# Fitting a minibinder to a YCII-related protein

The target is a YCII-related domain-containing protein. Its binding site spans helices, neighboring strands and a loop, mixing hydrophobic side chains with charged ones.

Target sequence: MTRYVFLMYDSEDWYNTADEHAIVDEFALHEQFMEAVRAAGADVVGGEALERSSAASTVRRGATGAGGSGSPEPLVTDGPFADTKEALGGFYVIDAPDLDVALRLARVCPAGTVEVRPVMQMPDDAG

The starting minibinder, a helical chain of 69 residues: GRRSRAERIIAALFHAYLEAYRRGDPEEAARELRRRVPPEDWPRLEAILRRMDEKKLGELARAFLRAER

Predicted structure:
Amino acid sequence: MTRYVFLMYDSEDWYNTADEHAIVDEFALHEQFMEAVRAAGADVVGGEALERSSAASTVRRGATGAGGSGSPEPLVTDGPFADTKEALGGFYVIDAPDLDVALRLARVCPAGTVEVRPVMQMPDDAG
Amino acid sequence: GRRSRAERIIAALFHAYLEAYRRGDPEEAARELRRRVPPEDWPRLEAILRRMDEKKLGELARAFLRAER
Repeated sequence: MTRYVFLMYDSEDWYNTADEHAIVDEFALHEQFMEAVRAAGADVVGGEALERSSAASTVRRGATGAGGSGSPEPLVTDGPFADTKEALGGFYVIDAPDLDVALRLARVCPAGTVEVRPVMQMPDDAG
Repeated sequence: GRRSRAERIIAALFHAYLEAYRRGDPEEAARELRRRVPPEDWPRLEAILRRMDEKKLGELARAFLRAER
């Protein structure tokens, strides 16, 4: 088993227009996804739904170096780090047998775009 | 606004749905969902859950509606 994060990106226009039917349809897709995960011998071990990107804050560490004569202050800005058409809306943490299974599951993960990122394994966790 | 309320309901549903899946305890997830969602949002939440139950979308909706009775 290898652990993956499925980063789910979507257009936030959905929140502007979603009604009860759209919400139910979204959760039907999540139910189908979780069934596919189990059927593949994988498991959903975590996840969260995030608020809109307008609720995000971004902190950039200040520069340190020859050009700076004092301690730089962190820069805090409203909004997400990336200004893109799709915003990070949530994530799943999935234990899957291998990347091929993880990518197959990502095809049915209910998001406009899914980034599949392996979780770094500790050497003694690799079994 | 109403969309902001919908967003809170969606977040609460996702969290409860995931907890029901992970723990295999839809009754506890339903209690948690009721605790997280303010009472003024319960009519809309119930309407969503009734439609989910009609579509047979897992045990969470059934557990929530059962406790409502």

All structures and outcomes here are computed, and none has been confirmed by experiment. Mutations are always in the binder, and each trial is compared with the running best, initially the starting design.

## The rim of the interface

What happens with aspartate in place of Glu7 and glutamate in place of Leu57? Predicted affinity is about the same. The shorter Asp7 keeps the salt bridge to target Arg52 but loses target Tyr15, while Glu57 sits near the like-charged target Glu31. Both seem tolerated, but neither is kept.

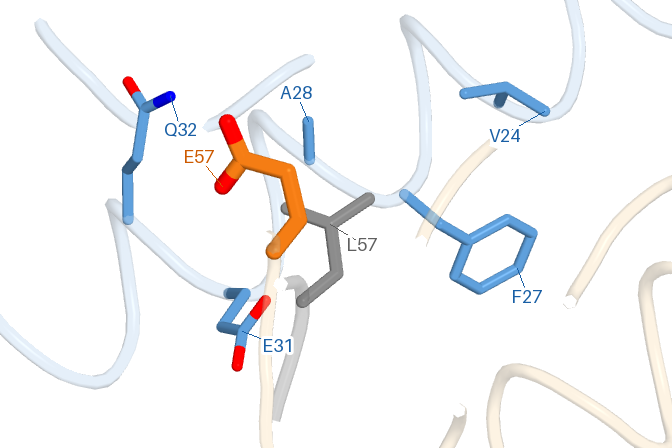
Glutamate (orange) in place of Leu57 (gray), with target Phe27, Ala28 and Glu31 (blue). In every panel, a dashed line is a polar contact in that particular model; the text counts only contacts that most of the models share.

How about arginine in place of Ala47, on the third helix? Predicted binding is essentially unchanged. Alanine only grazes target Glu20, whereas arginine forms a salt bridge with it. An exposed ion pair may barely repay the cost of shedding water, and the starting design stays.

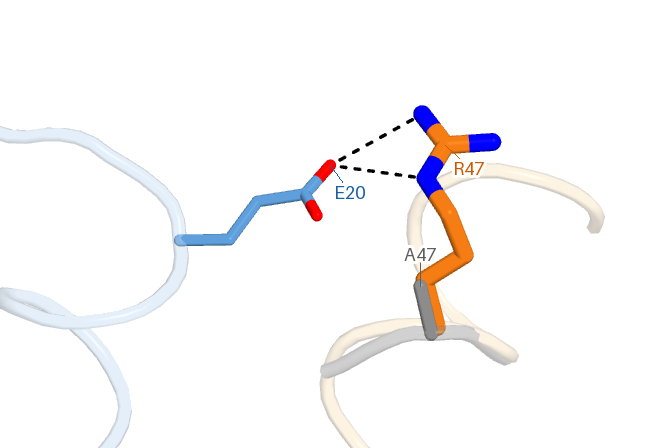
Arginine in place of Ala47, beside target Glu20.

What if we put methionine in place of Arg3, isoleucine in place of Tyr21, tyrosine in place of Arg51 and arginine in place of Leu57? The design is predicted to bind worse. Originally, Tyr21 rests against target Met34, Arg38 and Val44, and Arg51 pairs with target Glu20. The variant cannot be placed reliably, so its contacts offer no explanation.

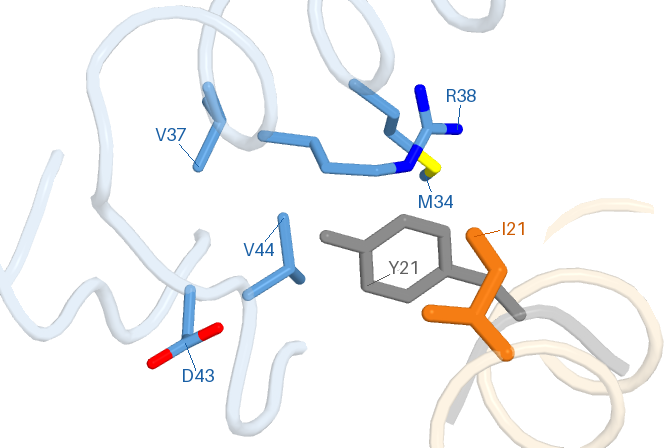
Isoleucine in place of Tyr21, near target Met34, Arg38 and Val44.

And glutamate in place of Tyr17, with serine in place of Arg51? Predicted affinity hardly moves. Glu17 still touches target Phe27, but the hydrogen bond to target Glu31 goes, as does Arg51's salt bridge. Neither link appears essential, and the running best stands.

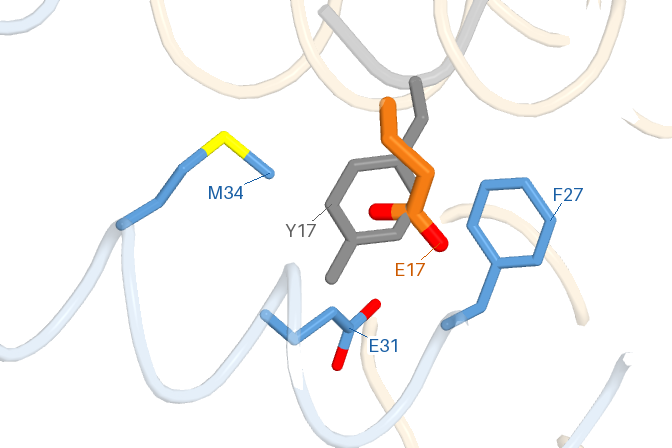
Glutamate in place of Tyr17, near target Phe27, Glu31 and Met34.

What follows from methionine in place of Glu7 and lysine in place of Ile48? Predicted binding is far weaker, and no trustworthy arrangement emerges. Methionine cannot keep the salt bridge to target Arg52, and lysine brings charge where isoleucine met target Ile23. Either could be responsible.

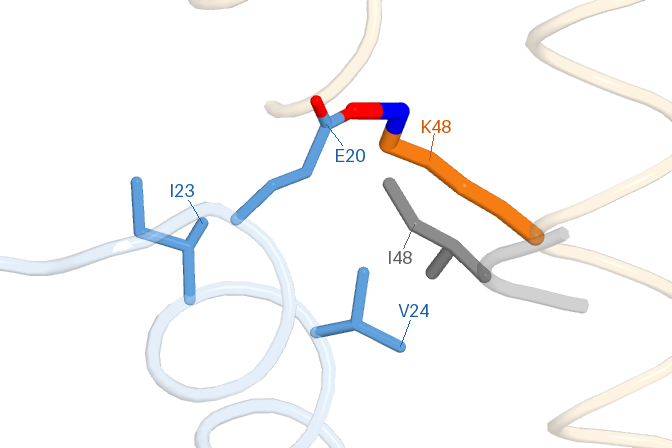
Lysine in place of Ile48, near target Glu20, Ile23 and Val24.

## The first helix and the target's strands

What does valine in place of Leu18 do? The design is predicted to bind more tightly and becomes the running best. Leucine lies over target Gly46 and Gly47, while valine touches only Gly46. The smaller side chain may let the helix settle against this flat stretch of strand: binder His15 now reaches target Glu48, and Tyr21's backbone hydrogen-bonds to target Arg38.

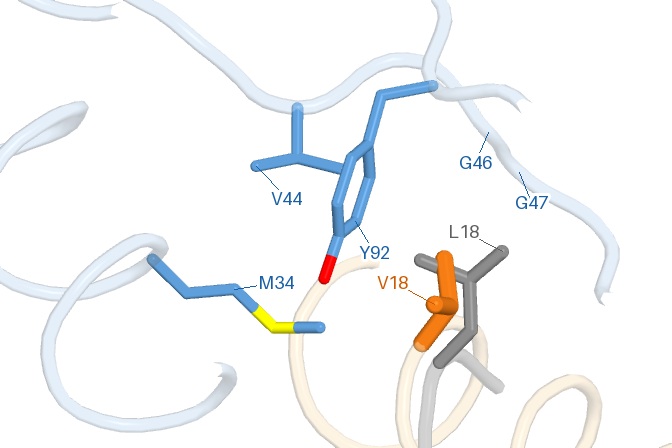
Valine in place of Leu18, near target Gly46, Gly47 and Tyr92.

With Val18 aboard, what comes of glycine in place of Ala11, tyrosine in place of Phe14, asparagine in place of Tyr21 and histidine in place of Arg44? Predicted affinity is lower. Tyr14 adds a hydrogen bond to target Phe91's backbone, and His44 bonds to target Glu20. However, Asn21 loses target Val44 and Gly11 scarcely reaches target Ala49, so lost packing may outweigh the polar gains.

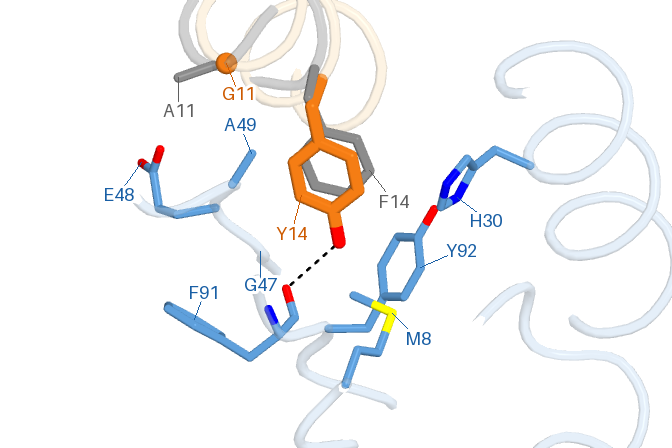
Tyrosine in place of Phe14 and glycine in place of Ala11, near target Ala49, Phe91 and Tyr92.

How does tyrosine in place of Phe14 fare alongside glutamine in place of Ile10, methionine in place of Arg51 and lysine in place of Leu57? This design is predicted to bind more weakly. Gln10 hydrogen-bonds to target Glu26 but gives up target Tyr15 and Ile23, and Tyr14 loses target Phe27. Reduced hydrophobic contact is a plausible cause, despite Lys57's new salt bridge to target Asp25.

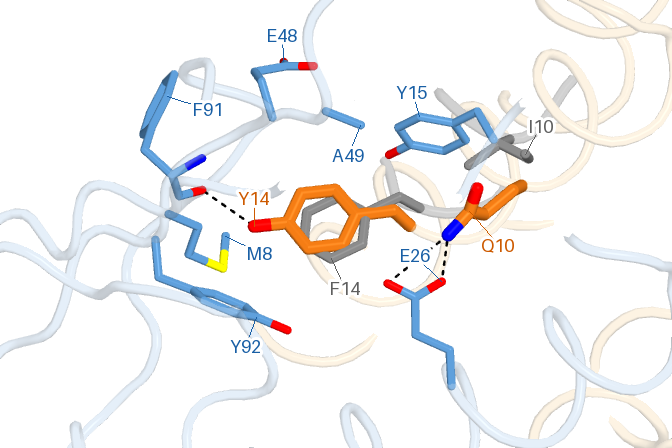
Tyrosine in place of Phe14 and glutamine in place of Ile10, near target Tyr15, Glu26 and Phe91.

What about aspartate in place of Tyr21 and tyrosine in place of Met52? Predicted affinity is far lower. Tyr52 keeps methionine's partners, target Val24 and Phe27, whereas Asp21 retains only target Met34, losing Arg38 and Val44. That points toward the missing ring at position 21, though the mutations are not tested separately.

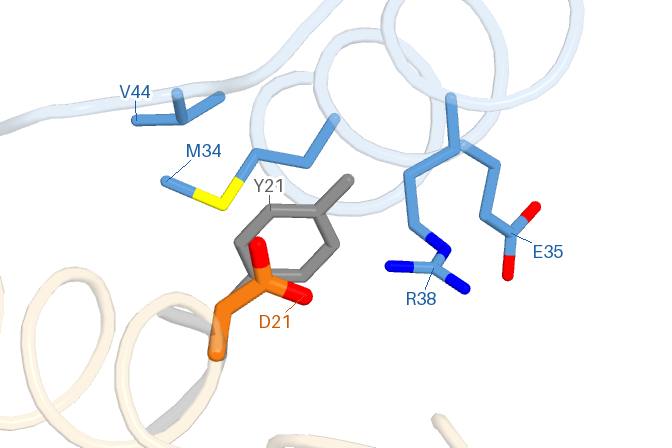
Aspartate in place of Tyr21, near target Met34, Arg38 and Val44.

Where do we land with tryptophan in place of both Arg2 and Arg8, lysine in place of Arg3 and alanine in place of Tyr21? Predicted binding is weaker. Trp2 finds target Ala18 and Ile23, while Lys3 and Trp8 make no lasting contact. Ala21 falls short of target Met34 and Arg38, again suggesting that this position needs bulk.

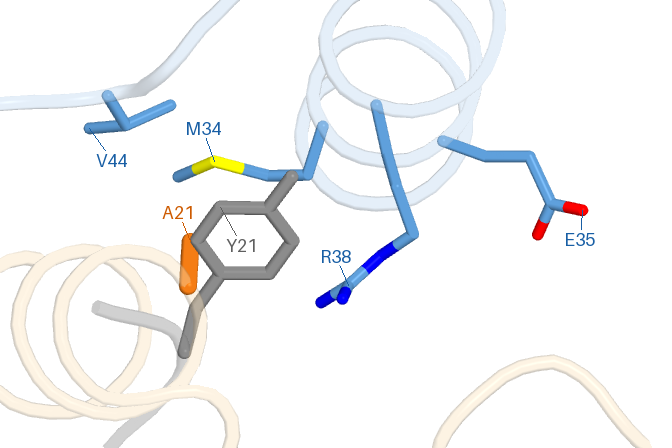
Alanine in place of Tyr21, near target Met34, Arg38 and Val44.

## Along the target's helices

What results from arginine in place of Ala47 together with threonine in place of Lys56? The design is predicted to bind far more tightly, and both mutations carry forward. Arg47 pairs with target Glu20, and the previously idle position 56 hydrogen-bonds through its backbone to target Glu31. Arg47 alone made no difference in the starting design, so the gain may come from Thr56 or from a combination, possibly involving Val18.

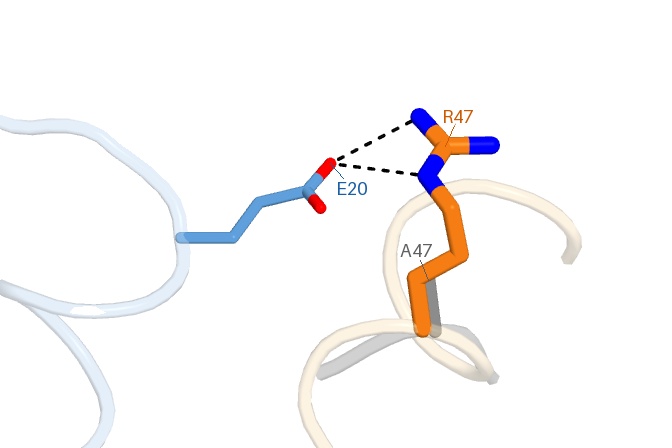
Arginine in place of Ala47, next to target Glu20.

How does the binder respond to proline in place of both Arg22 and Glu54? It is predicted to bind far worse. Pro22 loses the hydrogen bond to target Val45's backbone, and Pro54 leaves target Ala28 and Glu31. Proline is rigid and lacks an amide hydrogen, so it may also distort the first helix or the loop around position 54.

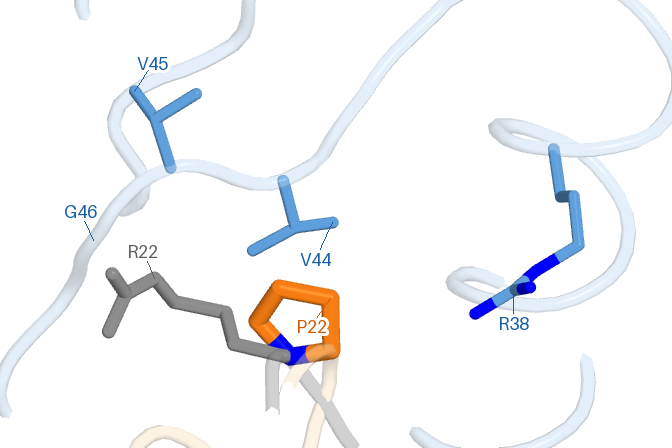
Proline in place of Arg22, near target Arg38, Val44 and Val45.

What of valine in place of Ile10 and serine in place of Arg44? Predicted affinity is higher, giving a new running best. Val10 keeps isoleucine's partners, target Trp14, Tyr15, Ile23 and Phe27. Ser44 hydrogen-bonds to target Glu20, which arginine only brushed, and binder Arg3 gains a salt bridge to target Glu51. The credit cannot be divided between the mutations.

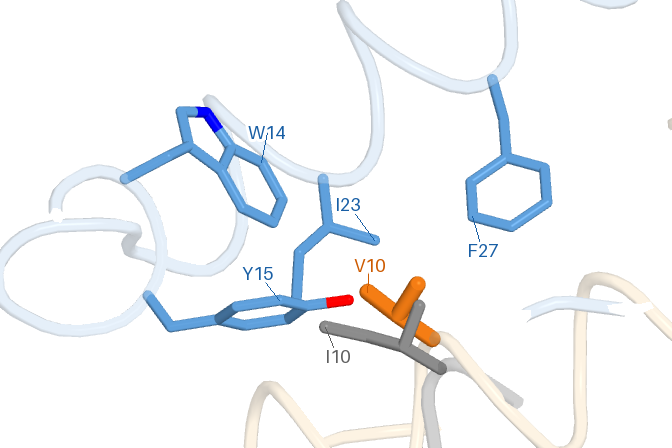
Valine in place of Ile10, among target Trp14, Tyr15, Ile23 and Phe27.

What would you expect from glycine in place of Lys55? Predicted binding stays about level, and the mutation is set aside. Lysine's contact with target Glu31 nearly vanishes, suggesting that this loop side chain contributes little.

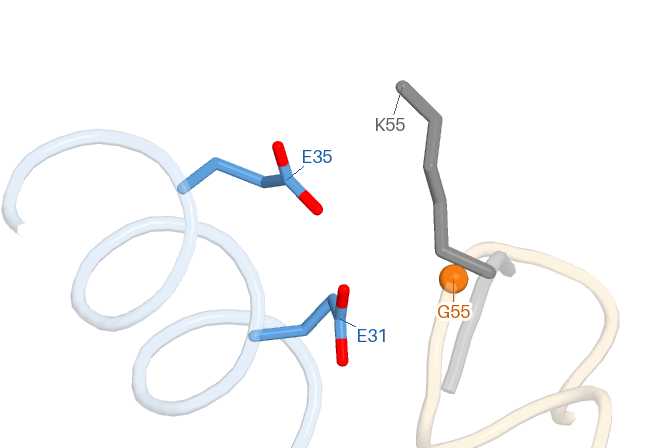
Glycine in place of Lys55, near target Glu31 and Glu35.

And tryptophan in place of Ile48, with arginine in place of Leu57? Predicted binding is much weaker. Trp48 keeps isoleucine's neighbors and adds a hydrogen bond to target Glu20, but Arg57 loses target Phe27 and Glu31. Binder Glu7 and Val10 also lose contacts, so the bulky ring, the missing leucine or both may shift the binder.

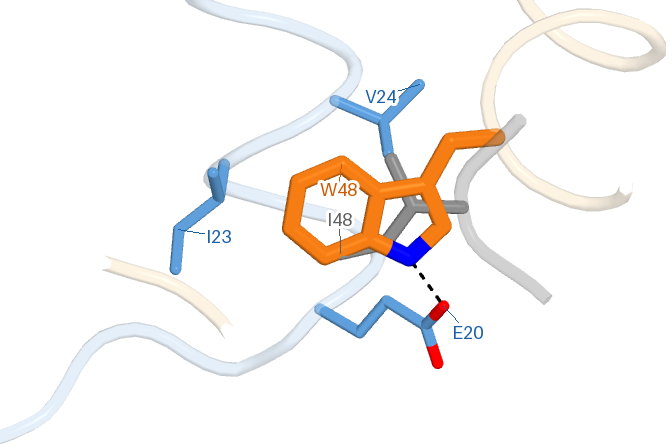
Tryptophan in place of Ile48, near target Glu20, Ile23 and Val24.

What happens with methionine in place of Tyr17, threonine in place of Arg23, leucine in place of Met52 and glycine in place of Lys55? The design is predicted to bind better, and all four are kept. Position 17 trades target Glu31 for Phe27, Leu52 adds target Val24, and binder Phe14 and Val18 reach target Met8 and Tyr92, respectively. Thr23 has no stable partner and Gly55 was neutral alone, so a closer hydrophobic fit is a reasonable, unproven explanation.

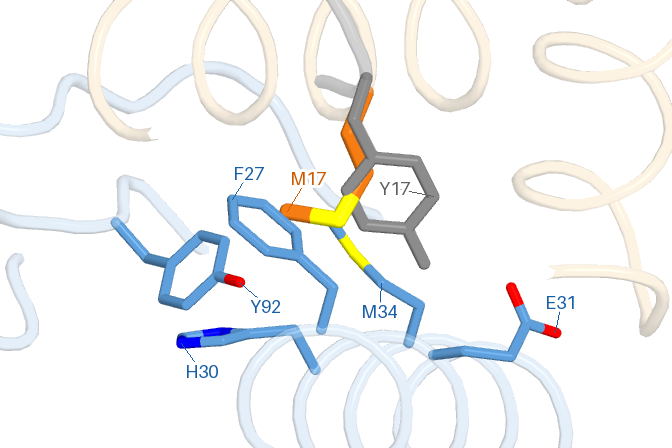
Methionine in place of Tyr17, near target Phe27, His30 and Met34.

How does phenylalanine in place of Met17 compare? Predicted affinity is much the same, so methionine stays. The ring keeps target His30 and Met34 and exchanges Phe27 for Glu31, apparently an even trade.

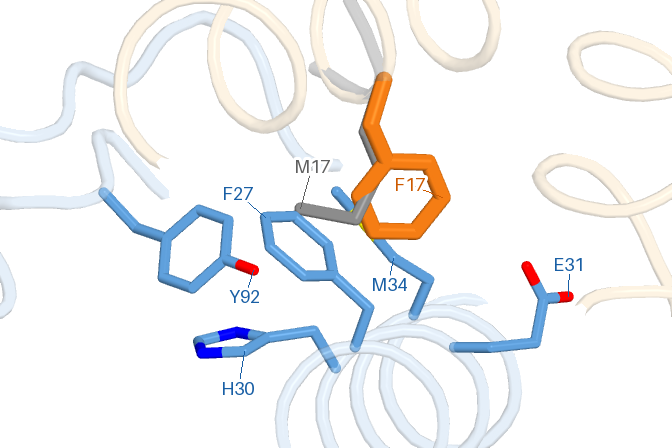
Phenylalanine in place of Met17, near target His30, Glu31 and Met34.

## The whole interface

The overall best carries Val10, Met17, Val18, Thr23, Ser44, Arg47, Leu52, Gly55 and Thr56. It is predicted to bind far more tightly than the starting design, with a confidently modelled interface.

Its sequence: GRRSRAERIVAALFHAMVEAYRTGDPEEAARELRRRVPPEDWPSLERILRRLDEGTLGELARAFLRAER

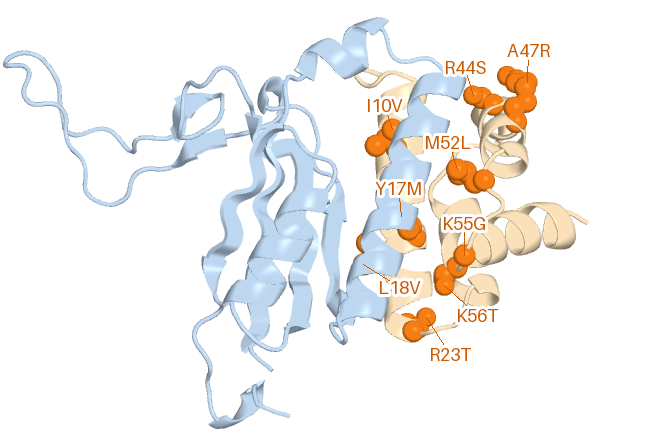
The final complex, with the target pale blue, the binder pale orange and the mutated side chains as orange spheres.

So what does this target want? The predictions favor a hydrophobic face on the binder's first helix: a branched aliphatic residue at 10, phenylalanine at 14, compact valine at 18 over the target's glycines, and tyrosine at 21 against target Met34 and Arg38. Position 17 is more forgiving. They also favor aliphatic residues at 48, 52 and 57, covering target Ile23, Val24 and Phe27, with polar partners for target Glu20 at 44 and 47 and threonine at 56.

They disfavor shrinking Tyr21, adding a hydroxyl to Phe14, glutamine at 10, lysine or tryptophan at 48, and prolines at 22 and 54. Each of these comes with other mutations, so treat them as cautions. Above all, the predictions favor preserving hydrophobic fit, since an added hydrogen bond or salt bridge does not reliably make up for its loss.